Side-chain swaps in a minibinder against a cyclic nucleotide-binding domain protein

The starting design was a 67-residue, three-helix minibinder modelled against a largely helical surface of a cyclic nucleotide-binding domain-containing protein from Alphaproteobacteria. All structures were predicted, and every binding outcome was computed from them rather than measured.

Target sequence: MMNAIDMSVFARSAGTNVTFPAGATIFRQDDLPDNMYVVQSGTIEMIINGKVVDLCGPKEAFGFLSVIDGEPRTATARAREASEVSVIDPQRFRFMVSEIPHFAEYIMSAMAHRIRGMKEAI

Starting binder sequence: MSEREKVLDELEELLKEAPNMSFKETLKKLKEIEKELEENGTDDPTLIELVKSFIPTFEFIIKERNK

The predicted pose of the binder on its target:
Amino acid sequence: MMNAIDMSVFARSAGTNVTFPAGATIFRQDDLPDNMYVVQSGTIEMIINGKVVDLCGPKEAFGFLSVIDGEPRTATARAREASEVSVIDPQRFRFMVSEIPHFAEYIMSAMAHRIRGMKEAI
Amino acid sequence: MSEREKVLDELEELLKEAPNMSFKETLKKLKEIEKELEENGTDDPTLIELVKSFIPTFEFIIKERNK
Repeated sequence: MMNAIDMSVFARSAGTNVTFPAGATIFRQDDLPDNMYVVQSGTIEMIINGKVVDLCGPKEAFGFLSVIDGEPRTATARAREASEVSVIDPQRFRFMVSEIPHFAEYIMSAMAHRIRGMKEAI
Repeated sequence: MSEREKVLDELEELLKEAPNMSFKETLKKLKEIEKELEENGTDDPTLIELVKSFIPTFEFIIKERNK
């Protein structure tokens, strides 16, 4: 499996980097899809129906499912602490999936992280 | 072991092995899991949504890499 560090470094250079202060909302549950994100520093909470169900830390991706399927956001993403993320728009995301050899494996690692969160029921 | 735990364990194992196996093989297994959940009348909407969300992801990856 590709090292998550390599993909997060690539995402920093390929995407647009944005900071969010503690408590800031990146997107809300039921919002129309736009970008996916890669955490560069800090911690992002994934919240479904008011309950924190997952935490995303550095090198982890979030928000990619709605880019793929075109459906509304299934969760709210909120910065638990001051955080920096790389913003990757849908066109760039599709390019990375098709042209960057290990990017698909990186997305699968993000899905595996989500499964582990569900098993722990945070 | 509950159905939920069994399915989550199977999904986790499948994703760990996916880099070493074809994405088409992974997609086939995901569809089998989805069908089994439907046939069993599973009433776990979070689990069903999880499985349903993974299928389009692998379909998308396969499509983009076959161009």

Binder helix 1 lay along the target helix running from Glu105 to Lys119, offering Leu8, Leu15, Ala18 and Pro19, with salt bridges from Asp9 and Glu12. Helix 2 contributed Phe23. Helix 3 covered a nonpolar strip extending from target Met118 across Ile115, Met111 and Met108 to Phe93 and Val97. Swaps always refer to the binder, and each mutant was built from and compared with the running best.

1. Ser53Thr + Glu64Asp. Ser53 had grazed target Leu65 and Arg114, while Glu64 rested against target Val97 and Ser98. Predicted binding was reduced. The mutant could not be placed reliably, leaving no contacts to interpret. Both new residues favor helices less than leucine or glutamate does, so a less stable helix 3 was one possible cause.

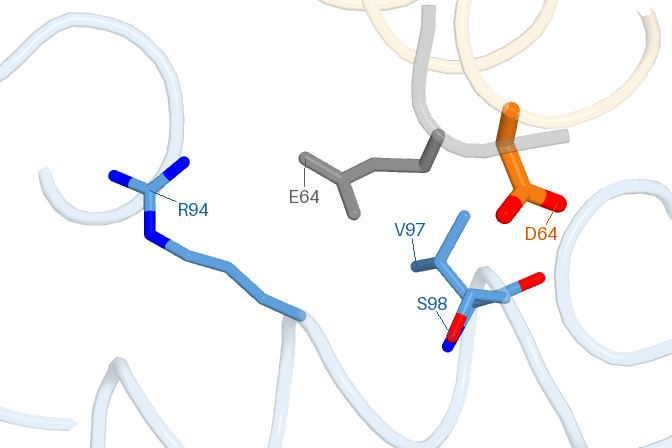
Glu64Asp beside target Arg94, Val97 and Ser98, with the old side chain gray, the new one orange and target residues blue, as in all close-ups. In every panel, a dashed line is a polar contact in that particular model; a bond that most other predictions lack is treated as absent in the text.

2. Glu64Pro + Arg65His. Glu64 had touched target Val97 and Ser98, and Arg65 had formed a salt bridge with target Glu105. The pair reduced predicted binding, and no dependable complex emerged. Proline lacks the backbone hydrogen that a helix needs and may have disrupted the end of helix 3.

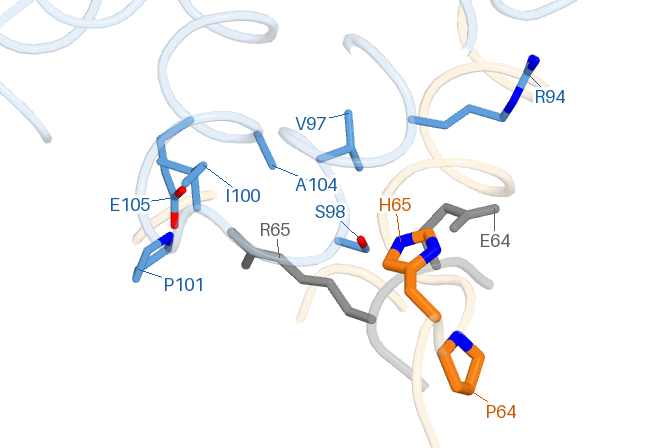
Glu64Pro + Arg65His overlaid on the earlier pose, near target Val97, Ser98 and Glu105.

3. Leu8Gln + Leu15Met + Pro19Ile. Along helix 1, Leu8 had contacted target Ile115, Met118 and Lys119; Leu15, target Met111, Ala112 and Ile115; and Pro19, target Glu105 and Met108. Predicted binding was reduced, with the binder's position left uncertain. Polar glutamine in a largely nonpolar contact was a plausible cause, though it was not tested alone.

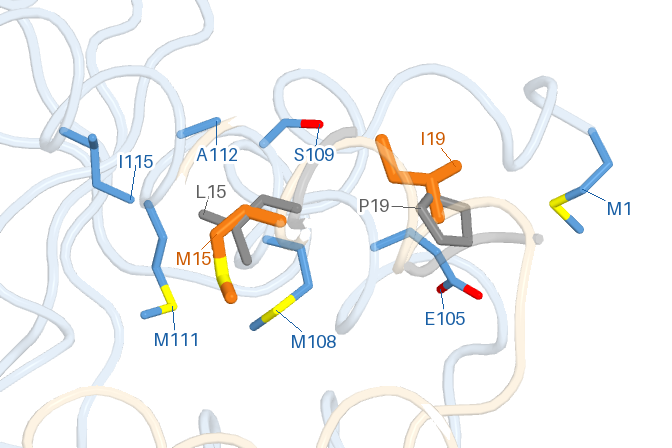
Leu15Met + Pro19Ile with target Glu105, Met108, Met111, Ala112 and Ile115.

4. Asp9Gly + Phe58Tyr. Asp9 had paired with target Lys119, and Phe58 had lain against target Met108 and Met111. This mutant showed reduced predicted binding and no trustworthy placement. Glycine may have loosened helix 1, or the tyrosine hydroxyl may have fitted poorly beside the methionines.

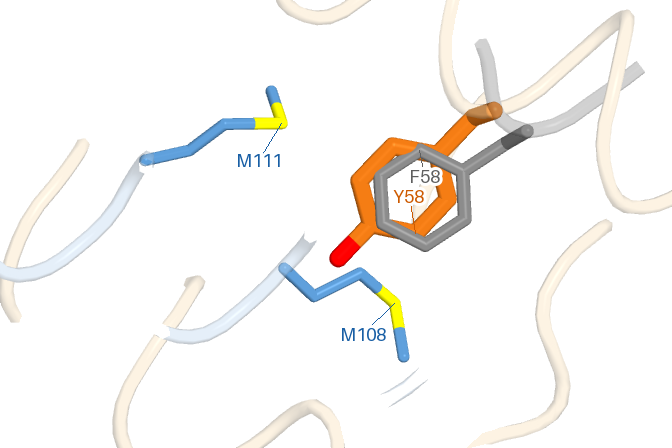
Phe58Tyr with target Met108 and Met111.

5. Asp9Asn + Thr57Val + Arg65Glu. Asp9 and Arg65 had made salt bridges to target Lys119 and Glu105, respectively, and Thr57 had touched target Ile68 and Met111. Predicted binding was essentially unchanged, so the starting design remained the running best. Asn9 hydrogen-bonded to the same lysine, Val57 kept threonine's partners, Glu65 made no lasting contact, and Arg4 reached target Ile122. Neither salt bridge appeared essential, although valine could have masked a loss.

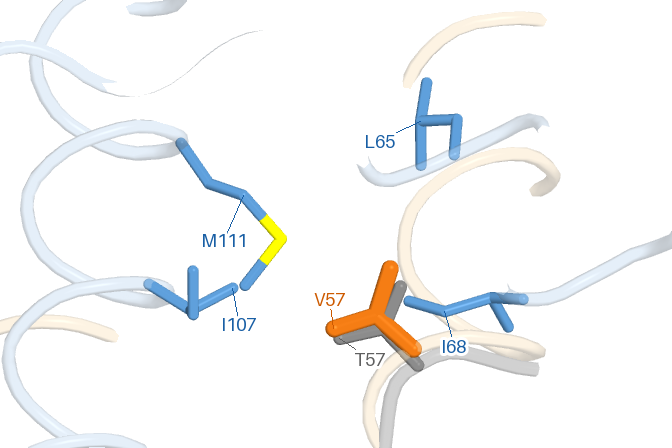
Thr57Val among target Leu65, Ile68, Ile107 and Met111.

6. Ile61Phe. Ile61, in helix 3, had reached only target Ala104. The swap improved predicted binding and entered the running best. Phe61 retained that contact and added target Val97, Ile107 and Met108. The larger ring probably filled a hydrophobic hollow that isoleucine had left partly empty.

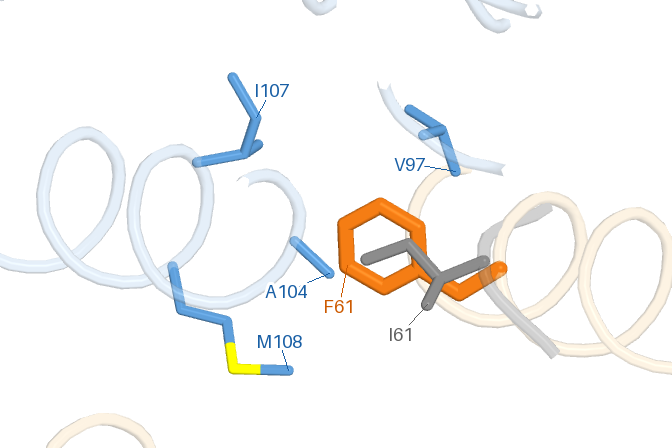
Ile61Phe with target Val97, Ala104, Ile107 and Met108.

7. Leu47Arg + Phe61Ala. Leu47 had lightly brushed target Met118, while Phe61 sat among target Val97, Ala104, Ile107 and Met108. Predicted binding was greatly reduced, and the binder had no well-defined position. Emptying the hollow was the likelier explanation, but a charge at position 47 could also have contributed.

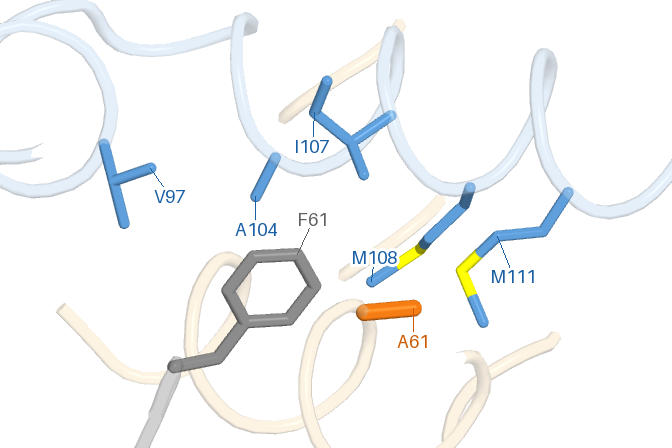
Phe61Ala overlaid on the earlier pose, with target Val97, Ala104, Ile107 and Met108.

8. Leu8Glu + Ala18Gln. Leu8 had rested on target Ile115, Met118 and Lys119, and Ala18 on target Met108. A large reduction in predicted binding followed, without a reliable model of the complex. Both swaps put polar groups at mostly nonpolar contacts. Together with mutant 3, this suggested that position 8 needed a hydrophobic residue, though neither mutant isolated it.

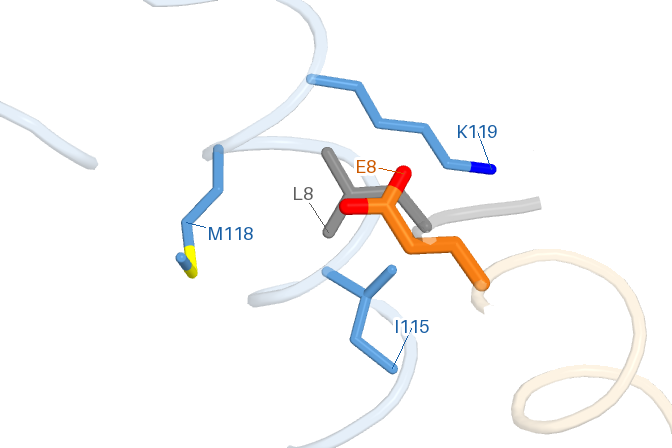
Leu8Glu beside target Ile115, Met118 and Lys119.

9. Glu49Arg + Leu50Val. Glu49 had lacked a consistent partner, and Leu50 had touched target Met118. Predicted binding was improved, and both swaps were carried forward. Arg49 hydrogen-bonded to target Ser66 and the backbone of target Pro72, and lay against target Glu71 and Thr74. Val50, now joined by Leu47, contacted target Met118, while Leu15 lost target Ile115 and Phe61 lost target Met108. The gain may have come from arginine's long reach, a better fit of the smaller valine, or both.

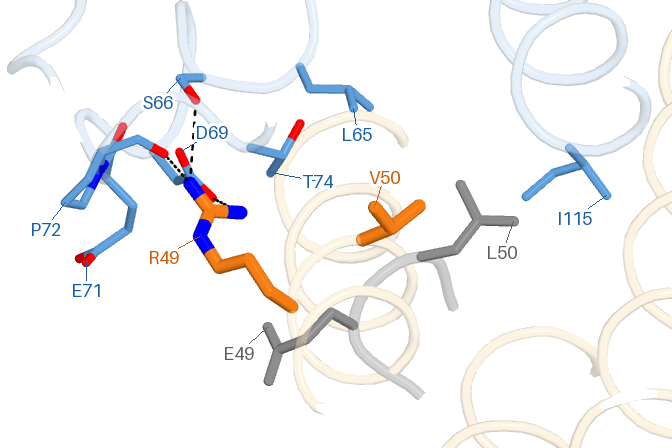
Glu49Arg + Leu50Val with target Ser66, Glu71, Pro72, Thr74 and Ile115.

10. Val50Phe. Val50 had contacted target Met118 alone. The swap reduced predicted binding, even though the ring also reached target Arg114 and Ile115. In addition, Leu15 regained target Ile115 and Arg49 formed a salt bridge with target Asp30, but Leu47 lost target Met118. The contacts did not readily explain the result; the bulky ring may have crowded its neighbors.

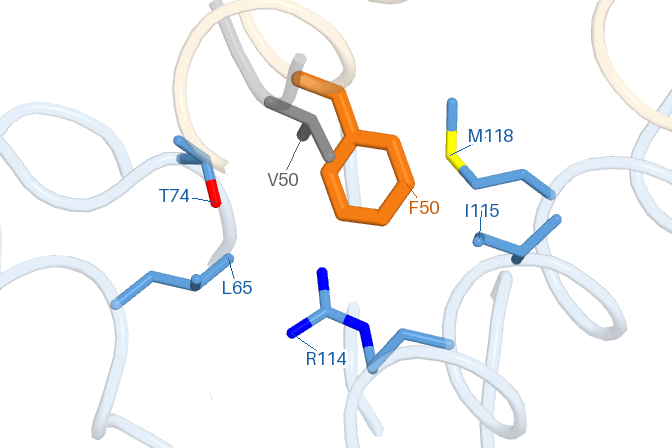
Val50Phe near target Arg114, Ile115 and Met118.

11. Ala18Ile + Pro19Asp. Both old residues had faced target Met108, Pro19 closely and Ala18 only marginally. Predicted binding was sharply reduced. Ile18 settled against the methionine and Phe61 regained it, but Asp19 had no stable partner. Arg49 traded its bond to target Pro72 for a salt bridge with target Asp30. Aspartate probably suited the surroundings of nonpolar target Met108 and acidic target Glu105 poorly, although crowding by isoleucine could not be excluded.

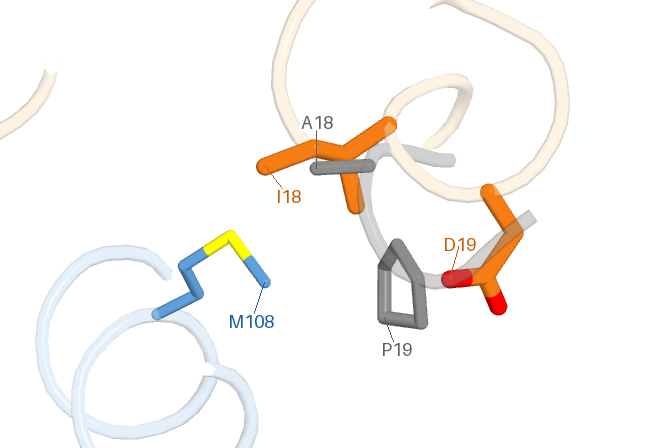
Ala18Ile + Pro19Asp beside target Met108.

12. Glu64Ile. Glu64 had lain against target Val97 and Ser98 and hydrogen-bonded to the serine. Predicted binding was about the same, and the swap was not kept. Ile64 touched both residues without the hydrogen bond, so nonpolar contact may have roughly repaid that loss.

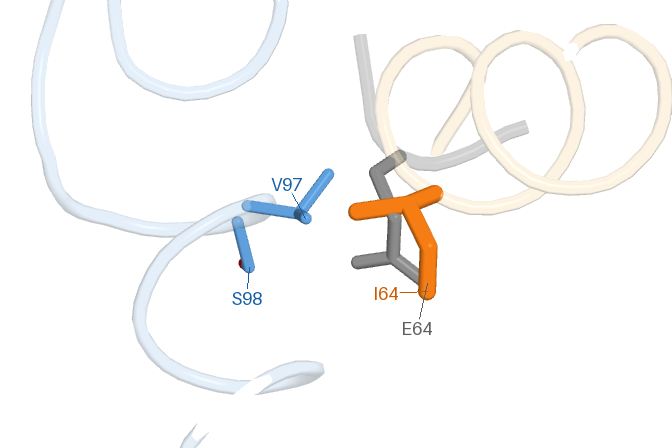
Glu64Ile with target Val97 and Ser98.

13. Thr46Glu + Thr57Val + Glu64Ile. Thr46 had skimmed target Ile48, Thr74 and Met118; Thr57 had touched target Met111; and Glu64 had engaged target Val97 and Ser98. Together the swaps improved predicted binding, giving a new running best. Glu46 leaned on target Met118, Val57 on target Ile68 and Met111, and Ile64 on target Val97 and Ser98. Phe61 recovered target Met108, whereas Arg4, Leu47 and Arg49 lost their respective links to target Ile122, Met118 and Pro72. Because the other swaps had appeared in neutral mutants, Thr46Glu was a candidate cause, but so was their combined effect.

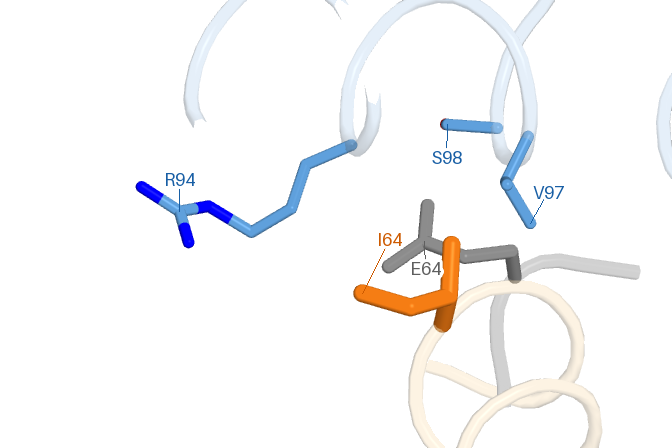
Glu64Ile with target Arg94, Val97 and Ser98.

14. Lys16Val + Phe54Tyr. Lys16 had made no persistent contact, and Phe54 had rested on target Met111 and Ile115. Predicted binding was improved, and both swaps were retained. Tyr54 kept those partners, added target Leu65 and hydrogen-bonded to the backbone of target Met111, while Val16 only grazed target Arg116. Arg4 and Leu47 regained target Met118, as Leu8 lost target Ile115 and Phe23 lost target Met108. A hydroxyl with a backbone partner seemed the likelier source of the gain, though the swaps were not separated.

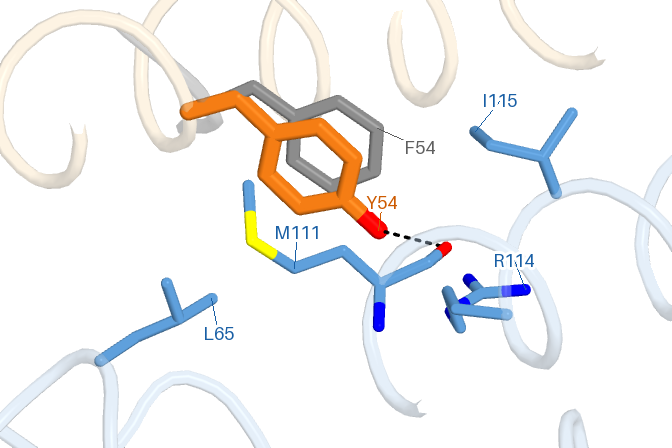
Phe54Tyr among target Leu65, Met111, Arg114 and Ile115.

15. Lys67Gln. Lys67, at the binder's C terminus, had no regular partner on the target. The swap left predicted binding unchanged and was dropped. Arg65 gained a contact with target Ser98, but Gln67 presumably lay too far from the interface to matter.

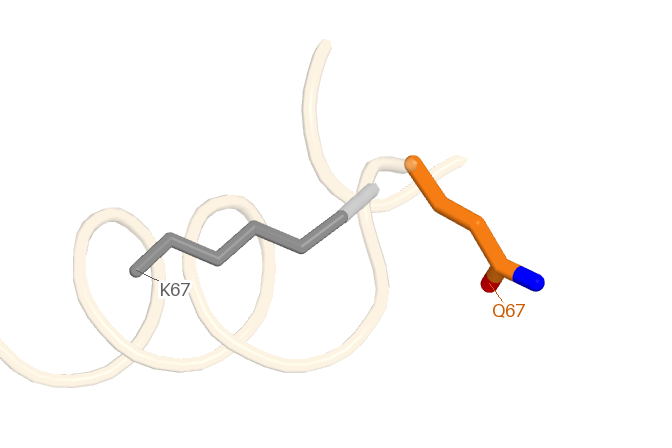
Lys67Gln, with the old binder overlaid on the new pose and no target residue near enough to draw.

16. Asp9Asn + Leu15Ile + Val50Phe. Asp9 had paired with target Lys119, Leu15 had touched target Met111 and Ala112, and Val50 had touched target Met118. No appreciable change in predicted binding resulted, and the running best stood. Asn9 hydrogen-bonded to the lysine, and Phe50 added target Arg114 and Ile115. Ile15, Leu8 and Glu12 also reached target Ile115. However, Glu46 lost the salt bridge to target Arg114 present in the running best, and Leu47 lost target Met118. Closer packing by helix 1 may have offset the cost of Phe50.

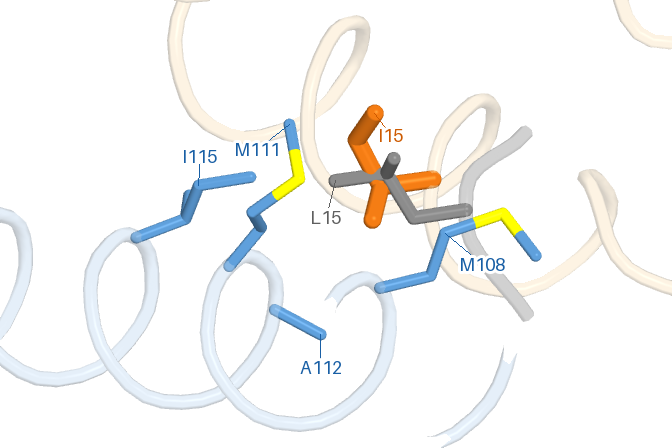
Leu15Ile with target Met108, Met111, Ala112 and Ile115.

17. Lys63Glu. Lys63, in helix 3, had not engaged the target consistently. Predicted binding was unchanged, and lysine was kept. Glu63 likewise found no partner, although Leu8 regained target Ile115. The charge reversal was probably tolerated because it fell outside the contact face.

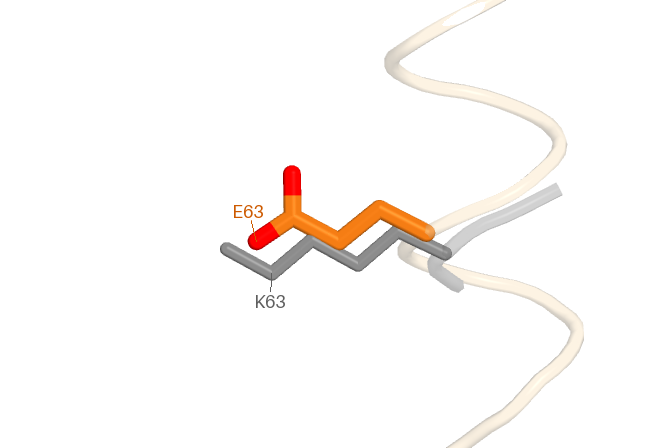
Lys63Glu, with no target residue near enough to draw.

18. Val50Phe + Pro56Ala. Val50 had rested on target Met118, and Pro56 had made glancing contact with target Ile68 and Asp69. Predicted binding was reduced. Ala56 remained marginal, and Phe50 again spread onto target Arg114 and Ile115. Leu15 gained target Met108 and Ile115, and Ser53 gained target Leu65, but Glu46 lost its salt bridge and both Arg4 and Leu47 lost target Met118. As in mutant 10, the ring may have disturbed more useful interactions than it created.

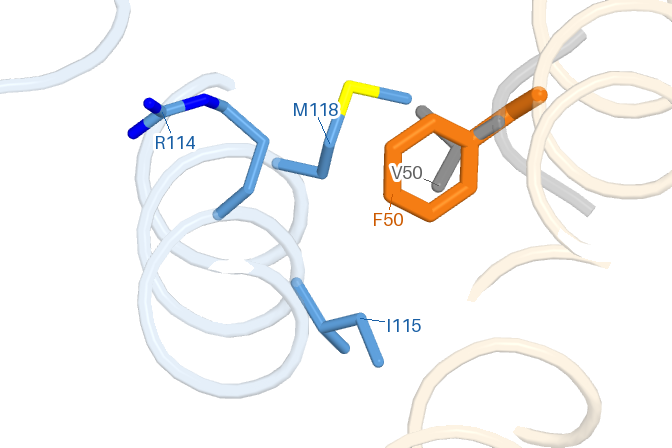
Val50Phe with target Arg114, Ile115 and Met118.

19. Leu15Ile + Val50Phe + Lys52Arg. Leu15 had contacted target Met111 and Ala112, Val50 had contacted target Met118, and Lys52 had no fixed partner. Predicted binding was effectively unchanged, and the swaps were not adopted. Arg52 stayed unengaged, while Ile15, Phe50 and their neighbors repeated the gains and losses of mutant 16. Phe50 was thus tolerated only alongside Ile15, which suggested compensation through packing on target Ile115.

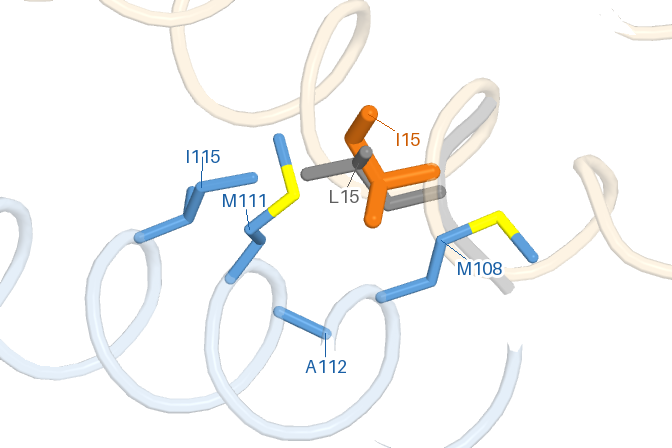
Leu15Ile beside target Met108, Met111, Ala112 and Ile115.

The overall best was mutant 14, which carried Lys16Val + Thr46Glu + Glu49Arg + Leu50Val + Phe54Tyr + Thr57Val + Ile61Phe + Glu64Ile. Its predicted binding was greatly improved over the start, and its interface was modelled with confidence. The contacts first made by Arg49 were no longer among its steady interactions.

Final binder sequence: MSEREKVLDELEELLVEAPNMSFKETLKKLKEIEKELEENGTDDPELIRVVKSYIPVFEFFIKIRNK

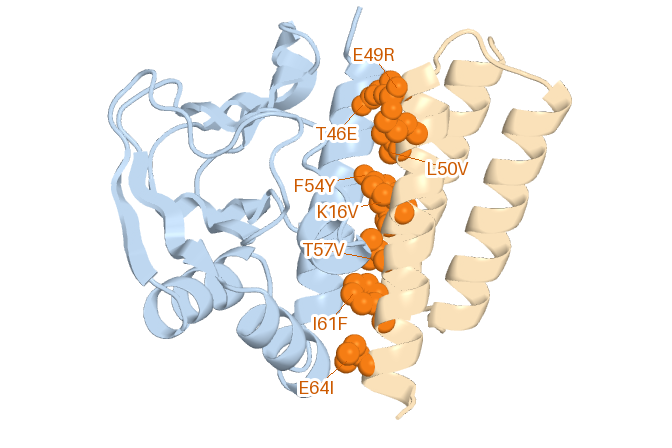
The final complex, with the target pale blue, the binder pale orange and side chains that differ from the start as orange spheres.

Overall, the predictions favored a hydrophobic face on binder helix 3. It combined a large aromatic at position 61 against target Val97, Ala104 and Ile107 with a tyrosine at 54 able to bond to the backbone of target Met111. Val57, Phe58 and Phe60 completed this face, while compact valine suited position 50 and either glutamate or isoleucine served at 64. On helix 1, the predictions favored nonpolar residues at 8, 15 and 19. Acidic residues at 9, 12 and 46 complemented the basic rim of target Arg114, Arg116 and Lys119, although asparagine was tolerated at 9.

The predictions argued against phenylalanine at 50 unless Ile15 accompanied it. On the weaker evidence of combined swaps, they also disfavored shrinking position 61, polar residues at 8 or 19, tyrosine at 58, and introducing glycine or proline at helical contact positions. Added bulk seemed useful only where the target had room for it, and an added polar group only where it found a partner.